# Reading an Interface Swap by Swap: A Minibinder on a Recombinase Surface

The surface covered here is a patchwork: flexible loops, some rich in glycine, meet helices that display aromatic, oily and charged side chains. It belongs to a recombinase family protein from an uncultured Oscillibacter species; recombinases cut and rejoin DNA. The binder is a minibinder of 78 residues, folded as three helices.

Every structure and every binding outcome below was computed, not measured. Whether any of these designs really binds is unknown.

Target sequence: MMNRQFEQITAIYIRIGSGKYDMETAISQQKTALSEYAQGHGLTNIRIYSDCGFSAFDDTRPAFVKLETDIRSGKVAVLILFDLTRLSRDYIIISEWIEKFLPRHHVGLYSIKEQITPDRPITLALPIAALFGGGR

Starting binder sequence: SFREEAKEIAKEADALDDMDDIKDEIKQIEKIIKKVEKLIKKIKKEGTPDDSHLIFFLRLHLFFLKRELRELKEAAKQ

Modelled complex:
Amino acid sequence: MMNRQFEQITAIYIRIGSGKYDMETAISQQKTALSEYAQGHGLTNIRIYSDCGFSAFDDTRPAFVKLETDIRSGKVAVLILFDLTRLSRDYIIISEWIEKFLPRHHVGLYSIKEQITPDRPITLALPIAALFGGGR
Amino acid sequence: SFREEAKEIAKEADALDDMDDIKDEIKQIEKIIKKVEKLIKKIKKEGTPDDSHLIFFLRLHLFFLKRELRELKEAAKQ
Repeated sequence: MMNRQFEQITAIYIRIGSGKYDMETAISQQKTALSEYAQGHGLTNIRIYSDCGFSAFDDTRPAFVKLETDIRSGKVAVLILFDLTRLSRDYIIISEWIEKFLPRHHVGLYSIKEQITPDRPITLALPIAALFGGGR
Repeated sequence: SFREEAKEIAKEADALDDMDDIKDEIKQIEKIIKKVEKLIKKIKKEGTPDDSHLIFFLRLHLFFLKRELRELKEAAKQ
């Protein structure tokens, strides 16, 4: 397809809720941390998608909607998150993205806090204790 | 159903973004953690093998909540 001949995007998605204090500092810190993470993994063609002051359940998040559209269009090769809750607090939605949507569109996932990479999926990235209650 | 119970808990967790008092947020997260732990135990007792996928994601939710709680408690010391 013609779009696959063009440089694909390394997408960074950031979301900050509306009730958090010091939102400007939080977004700046995440932009810096995520950009440094991408550079450390040799990822290029970075595009930042950010939603400031939006709930994870808001279907109209403008940057999230654009990110989803760009993924469906085949423009995105990689998605980078600070942690999975940036995507959603509804783990059914997280599951759909990790297990179906991203793999279907050939998008590699990085999530810093969970130490997820395309080669280290969520079931291998998180400690067994964290996945099974921590105090077995 | 267990999925409906899990979704209601996720909605409670989303409401944390609307809170502007760190001490109230800590209390609410501690409450939500207990609800997730209780639901996991209920599913392990009354569920079927098909529910193992839901338990995995409830434990993921629990991991996020506990991490967020630690971060809020640290911030509240300042």

In the starting model, binder helix 1 faces the target's loops. Its Asp14 hydrogen-bonds to target Ser55 and to the backbone of target Ala56, while its Asp17 forms salt bridges with target Arg15 and Arg89. Binder helix 3 lays Phe57, Leu58 and His61 against target Tyr91, and its Glu68 and Glu71 pair with target Arg89 and Lys113. Helix 2 adds a salt bridge from binder Glu25 to target Lys20.

Each round changes the best design so far, called the parent. Try to answer each question before reading on.

## Round 1: A13P

Binder Ala13 sits on helix 1 and only grazes target Arg89. What happens when proline takes its place?

Prediction: The swap is predicted to diminish binding, so the starting design remains the parent. The model gives no reliable placement for Pro13. Proline tends to disrupt helices, which may be the trouble at this mid-helix position.

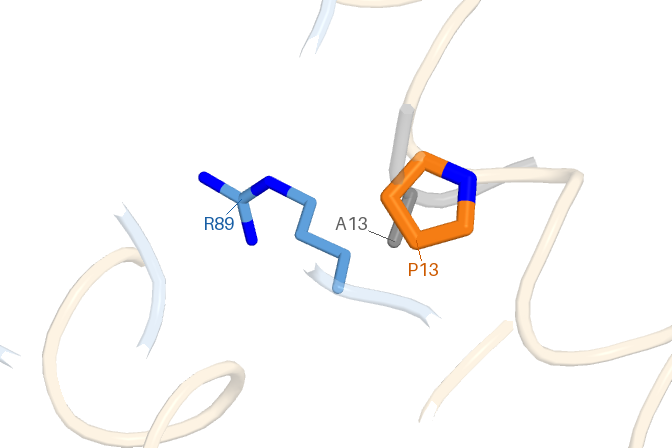
Close-up of A13P with target Arg89, showing the old side chain in gray, the new one in orange and the target in blue. Only one of the repeated predictions is pictured each time, with dashes for its possible hydrogen bonds; the discussion ignores those that don't recur across predictions.

## Round 2: D14W

Binder Asp14, on helix 1, holds target Ser55 and the backbone of target Ala56 by hydrogen bonds and rests against target Phe57. Does a large aromatic side chain serve better here?

Prediction: The predicted effect is positive, and D14W is carried forward in the new parent. Trp14 gives up those hydrogen bonds but lies against target Arg15, Ala56, Arg61, Ser88 and Arg89. Binder Asp18 now hydrogen-bonds to the backbone of Ala56. A likely reason is that the broad aromatic ring covers more of the target than the small acid did.

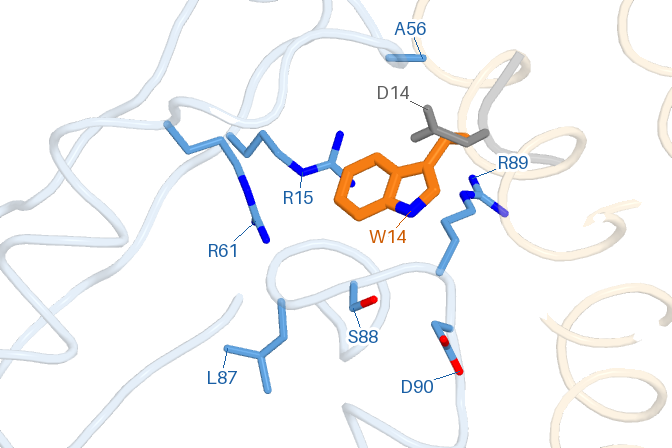
Close-up of D14W with target Arg15, Ala56, Arg61, Leu87, Ser88, Arg89 and Asp90.

## Round 3: W14Q + D50E + F57Y

Here binder Trp14 becomes glutamine, giving up a side chain that spans several target residues. On helix 3, Asp50 has no lasting target contact, while Phe57 lies against target Tyr91, Ile92 and Ser95. How do the three swaps fare together?

Prediction: Together they are predicted to diminish binding, and the parent stays. Gln14 hydrogen-bonds to target Ser55 and touches Phe57 of the target; binder Tyr57 reaches target Glu99 with a hydrogen bond but leaves Tyr91 and Ile92. The smaller reach of Gln14 may contribute, though this round cannot separate the three swaps.

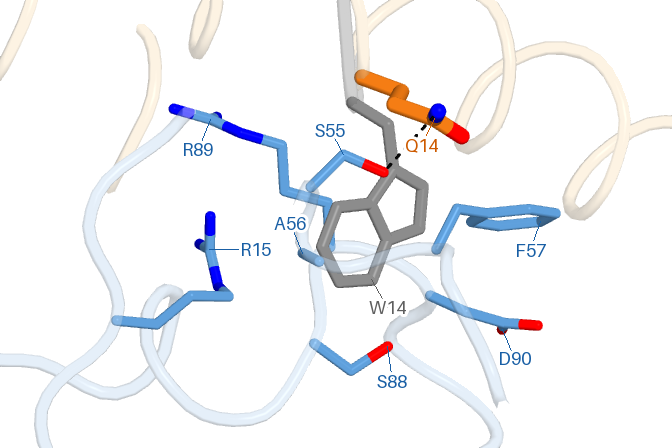
Close-up of W14Q with target Arg15, Ser55, Ala56, Phe57, Ser88, Arg89 and Asp90.

## Round 4: A13L + L62R + E68A

In the current parent, the backbone of binder Ala13 hydrogen-bonds to target Arg89, and its side chain rests there too. Leu62, on helix 3, has no lasting target contact; Glu68, on the same helix, forms a salt bridge with Arg89. Can the interface absorb all three swaps?

Prediction: The predicted effect is strongly negative, and none of the swaps is kept. No trustworthy pose emerges, so new contacts cannot be read. Alanine at 68 cannot form the salt bridge, which may matter, but the blame cannot be divided.

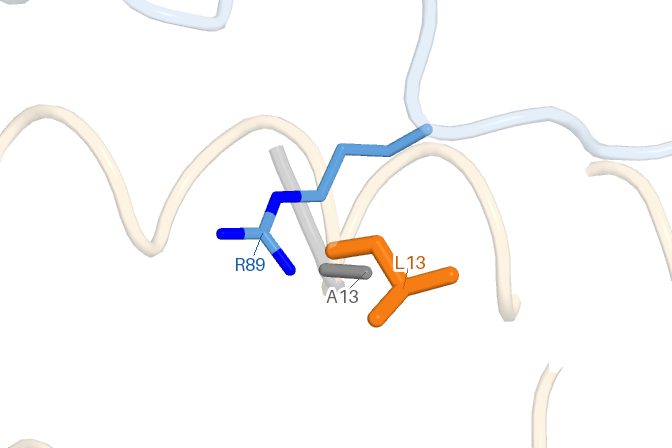
Close-up of A13L, laid onto the earlier design's pose, with target Arg89.

## Round 5: R3L + L65F + E68D

Binder Arg3, near the start of helix 1, rests against target Ile92. On helix 3, Leu65 has slight contact with target Arg89, and Glu68 pairs with that same arginine. What do an oily residue at 3, an aromatic one at 65 and a shorter acid at 68 do together?

Prediction: Binding is predicted to diminish by a large margin, leaving the parent unchanged. The modelled interface is too uncertain to show what the new side chains touch. No single swap can be singled out.

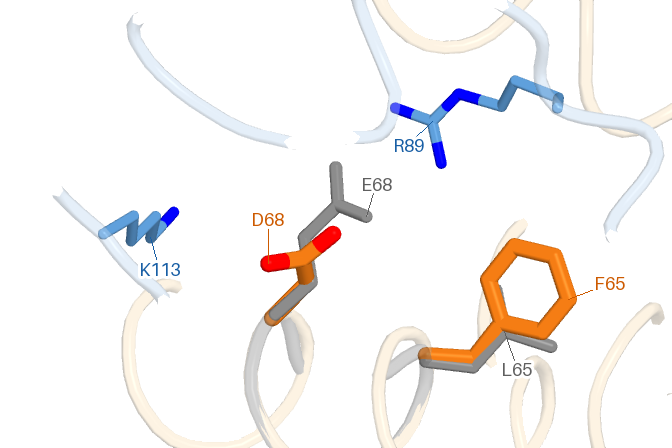
Close-up of E68D and L65F, laid onto the earlier design's pose, with target Arg89 and Lys113.

## Round 6: A13L + D18I + H61M

Binder Ala13 again contacts target Arg89. Asp18, at the end of helix 1, hydrogen-bonds to the backbone of target Ser18 and Ala56, and His61 on helix 3 lies against target Tyr91. Would three oily side chains suit these places?

Prediction: They are predicted to diminish binding greatly, so the parent holds. Again the model offers no dependable contacts. Isoleucine cannot make side-chain hydrogen bonds as Asp18 does, a plausible part of the loss, but the three swaps remain entangled.

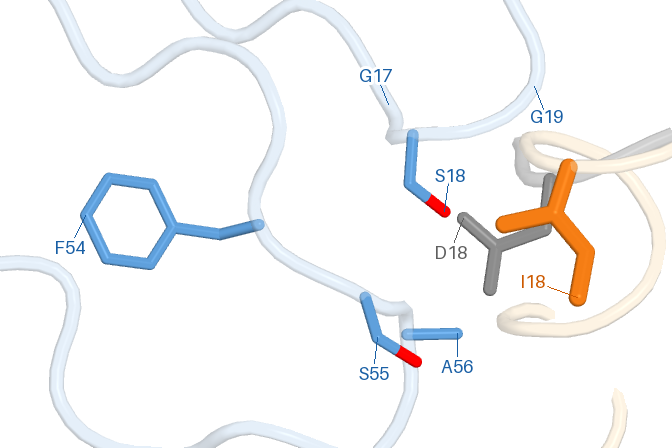
Close-up of D18I, laid onto the earlier design's pose, with target Gly17, Ser18, Gly19, Phe54, Ser55 and Ala56.

## Round 7: L16R

Binder Leu16, on helix 1, rests against target Arg89. Is arginine a workable replacement?

Prediction: The predicted effect is negative, and large; the parent is kept. Arg16 has no confidently modelled contacts. An oily side chain has been exchanged for a charged one, which probably suits this packed spot poorly.

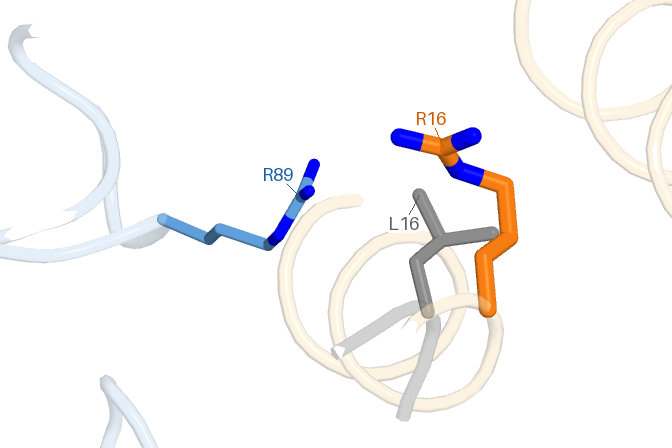
Close-up of L16R with target Arg89.

## Round 8: K11E

Binder Lys11 sits on helix 1 and makes only slight contact with target Phe57. Does reversing its charge matter?

Prediction: It does, according to the model: K11E is predicted to diminish binding severely, and the parent survives. The pose is unreliable, and the faint contact made by Lys11 does not explain so large a drop.

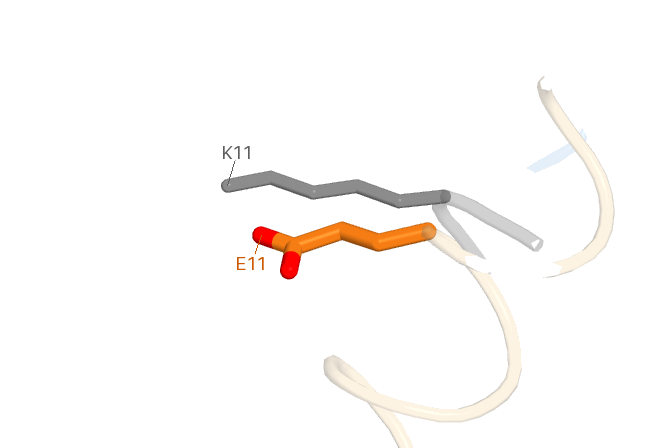
Close-up of K11E, where no target residue is close enough to be drawn.

## Round 9: L16D

Return to binder Leu16, which lies against target Arg89. Could an acid, opposite in charge to that arginine, do well here?

Prediction: Binding is again predicted to diminish by a wide margin, and the swap is dropped. Asp16 shows no dependable contact. Since Arg16 and Asp16 both fare badly, the sign of the charge is unlikely to be the whole story; losing the oily side chain is the likelier common cause.

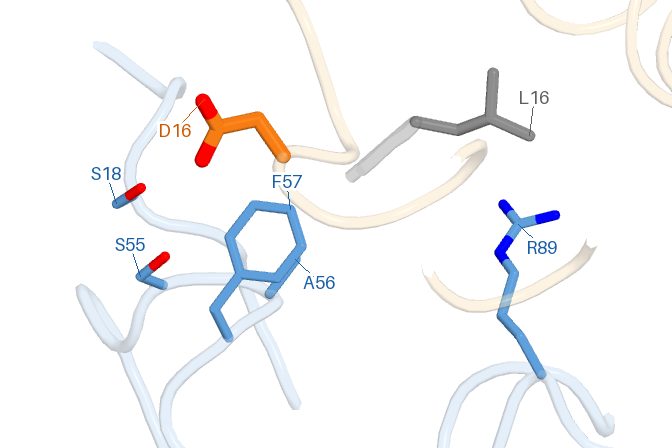
Close-up of L16D, laid onto the earlier design's pose, with target Ser18, Ser55, Ala56, Phe57 and Arg89.

## Round 10: D20S

Binder Asp20 lies in the loop after helix 1, against target Tyr21. What follows from replacing this acid with a small, neutral serine?

Prediction: The swap is predicted to boost binding by a large margin, and Ser20 joins Trp14 in the new parent. Ser20 itself just brushes target Gly19 and Tyr21. Elsewhere, binder Ala10 now meets target Arg89 and Trp14 meets target Arg86, while binder Phe56 leaves target Leu131. These modest changes do not clearly account for the size of the gain.

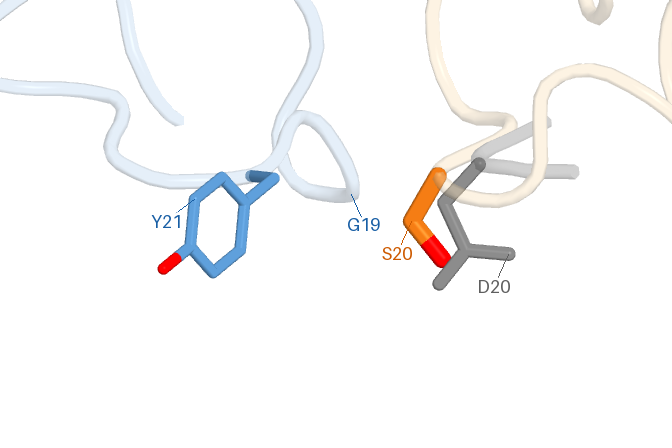
Close-up of D20S with target Gly19 and Tyr21.

## Round 11: A6Y

Binder Ala6, early in helix 1, has no lasting target contact in the current parent. Can tyrosine find something to hold?

Prediction: Binding is predicted to stay about the same, so the parent is retained. Yet Tyr6 finds plenty: it hydrogen-bonds to target Asp90 and to the backbone of target Tyr91 and Ile92. In exchange, binder Arg3 loses its salt bridge with Asp90 and its contact with Ile92, and binder Ala10 leaves target Arg89. The gains and losses may roughly cancel.

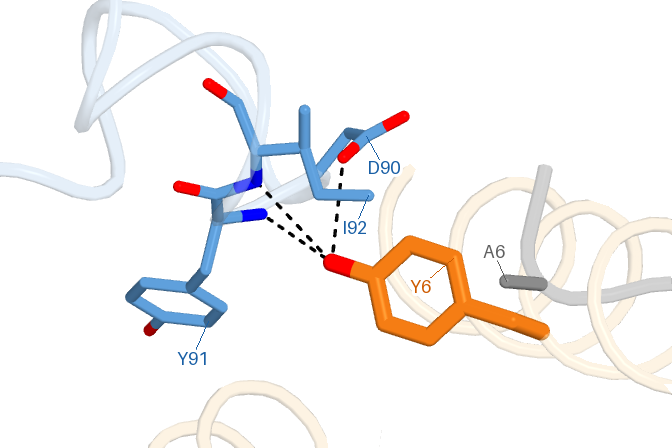
Close-up of A6Y with target Asp90, Tyr91 and Ile92.

## Round 12: E68D

Binder Glu68, on helix 3, forms a salt bridge with target Arg89. Tested alone, does aspartate, with the same charge on a shorter side chain, do as well?

Prediction: The predicted effect is negative, and Glu68 stays in the parent. Asp68 still pairs with Arg89 and even adds target Lys113, so the contacts do not explain the loss. Keeping the charge is evidently not enough in the model; side-chain length may matter.

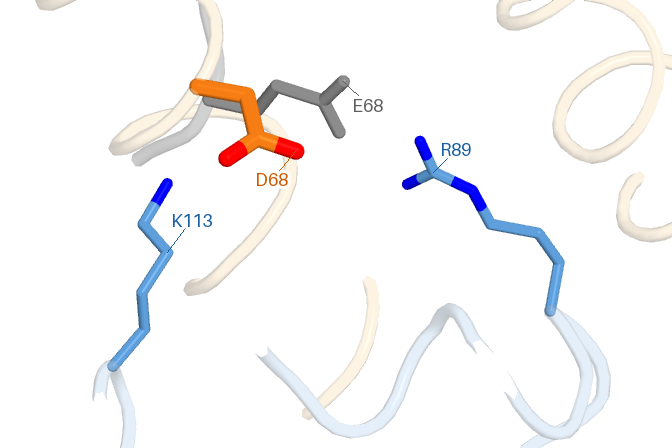
Close-up of E68D with target Arg89 and Lys113.

## Round 13: A10S

Binder Ala10, on helix 1, nestles against target Arg89 and Asp90. How much can one added hydroxyl group change?

Prediction: A10S is predicted to diminish binding, and the parent is unchanged. Ser10 keeps its contact with Asp90 but loses the one with Arg89. Serine's greater polarity may suit this close packing less well.

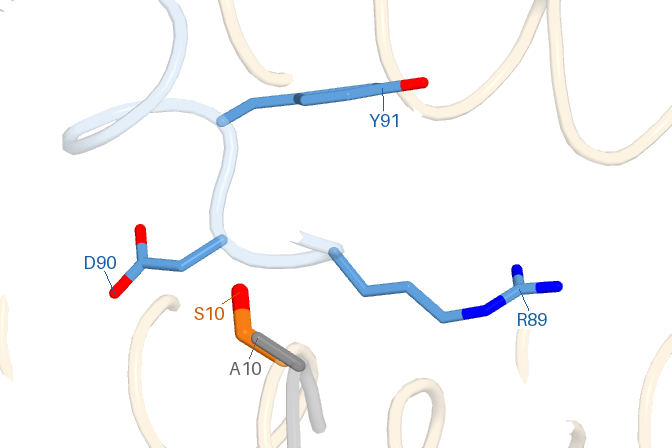
Close-up of A10S with target Arg89, Asp90 and Tyr91.

## Round 14: E68Q

Glutamine is close to glutamate in size but carries no charge. Can it replace binder Glu68, the salt-bridge partner of target Arg89?

Prediction: Binding is predicted to diminish greatly, so the parent keeps its glutamate. Gln68 still hydrogen-bonds to Arg89, and binder Phe56, Phe63 and Phe64 gain contacts with target Leu131, Leu126 and Leu84. Binder Arg3, however, loses its salt bridge with target Asp90. The missing negative charge opposite Arg89 is the likeliest reason.

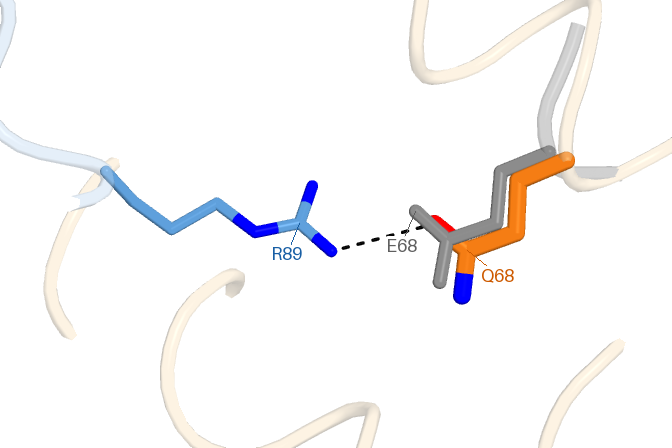
Close-up of E68Q with target Arg89.

## Round 15: F56V

Binder Phe56, on helix 3, rests against target Arg136. Would the smaller valine be enough?

Prediction: The predicted effect is negative, and the parent stands. Val56 has only a glancing contact with target Ile128, and the salt bridge between binder Arg3 and target Asp90 is gone as well. Valine probably offers too little surface here.

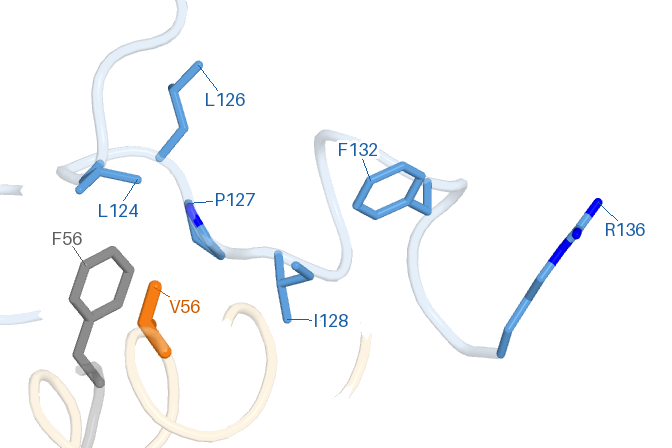
Close-up of F56V with target Leu124, Leu126, Pro127, Ile128, Phe132 and Arg136.

## Round 16: F64E

Binder Phe64, on helix 3, lies against target Tyr91, Glu114 and Leu126. What happens when an acid is placed so near another acid?

Prediction: Little net change is predicted, and the swap is not carried forward. Glu64 touches target Thr85, Tyr91 and Glu114, with its like charge close to the last. Binder Lys7 gains a salt bridge with target Asp90, while binder Arg3 loses its own. Contacts gained elsewhere may offset the repulsion.

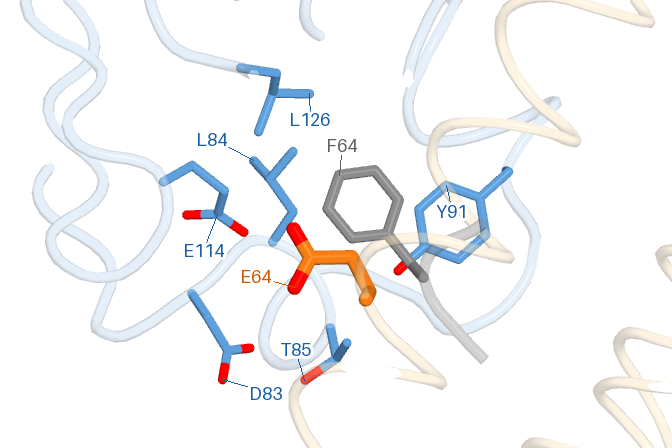
Close-up of F64E with target Asp83, Leu84, Thr85, Tyr91, Glu114 and Leu126.

## Round 17: A6Y + F57Y + K66N

Tyrosine returns at binder position 6, where Ala6 has no lasting contact. On helix 3, Phe57 lies against target Tyr91, Ile92 and Ser95, and Lys66 touches nothing steadily. What does the trio do?

Prediction: Together the swaps are predicted to boost binding, and all three enter the new parent. Tyr6 again hydrogen-bonds to target Asp90 and to the backbone of Tyr91 and Ile92. Tyr57 keeps the contacts of Phe57, and Asn66 makes none. Binder Trp14 also gains a hydrogen bond to target Asp59. A6Y alone changed little, so the gain may need the combination, but F57Y and K66N were never tested singly.

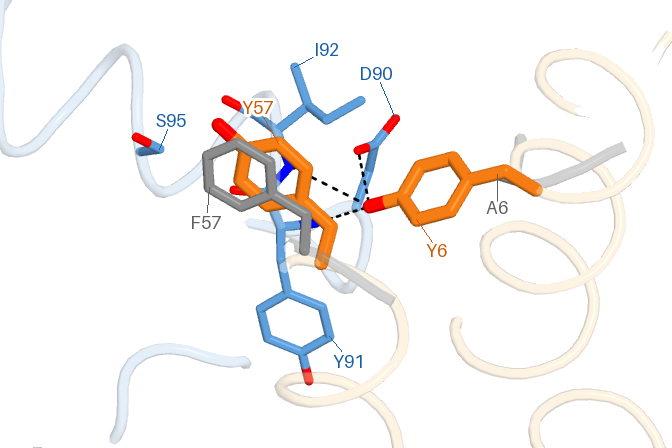
Close-up of F57Y and A6Y with target Asp90, Tyr91, Ile92 and Ser95.

## The design that stands at the end

The last parent is the overall best, predicted to bind far better than the start. It carries A6Y, D14W, D20S, F57Y and K66N.

Final binder sequence: SFREEYKEIAKEAWALDDMSDIKDEIKQIEKIIKKVEKLIKKIKKEGTPDDSHLIFYLRLHLFFLNRELRELKEAAKQ

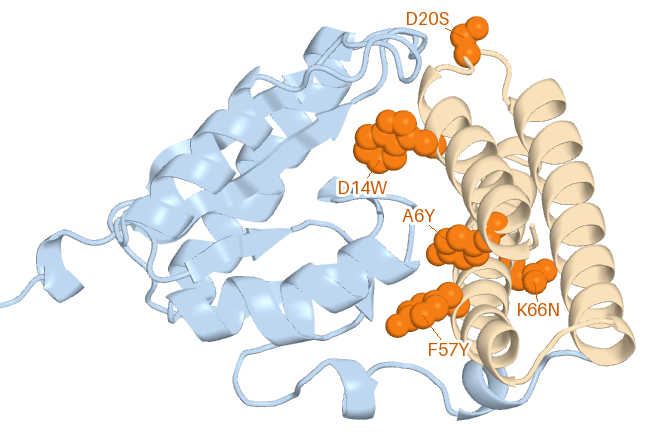
The whole final complex, with the target in pale blue, the binder in pale orange and the side chains that differ from the start as orange spheres.

## What this target wants from a binder

The predictions favor a helix 1 that fits closely around target Arg89. Position 14 favors a broad aromatic: tryptophan beat aspartate on its own, while glutamine lost only in company. Position 16 favors leucine, since either charge was costly. Small alanines look best at 10 and 13; serine at 10 and proline at 13 each did worse alone, while leucine at 13 was tried only in mixed rounds. Lysine is favored over glutamate at 11, for reasons the contacts leave open.

In the loop, serine at 20 is strongly favored over aspartate, again without a clear explanation. Tyrosine at 6 makes attractive contacts but showed no net benefit alone.

On helix 3, position 68 wants glutamate: the shorter acid and the neutral look-alike both lost, so charge and length both seem to count opposite Arg89. Position 56 favors phenylalanine over valine. Position 64 tolerates phenylalanine or glutamate about equally. Tyrosine at 57 appeared in one losing trio and one winning trio, so its own worth remains unsettled, as does that of asparagine at 66.

What to avoid, on these predictions, is charge at 16, proline at 13 and the loss of glutamate at 68. Binder Asp17, which pairs with target Arg15, Arg86 and Arg89 in the final model, was never varied; its importance is plausible but untested.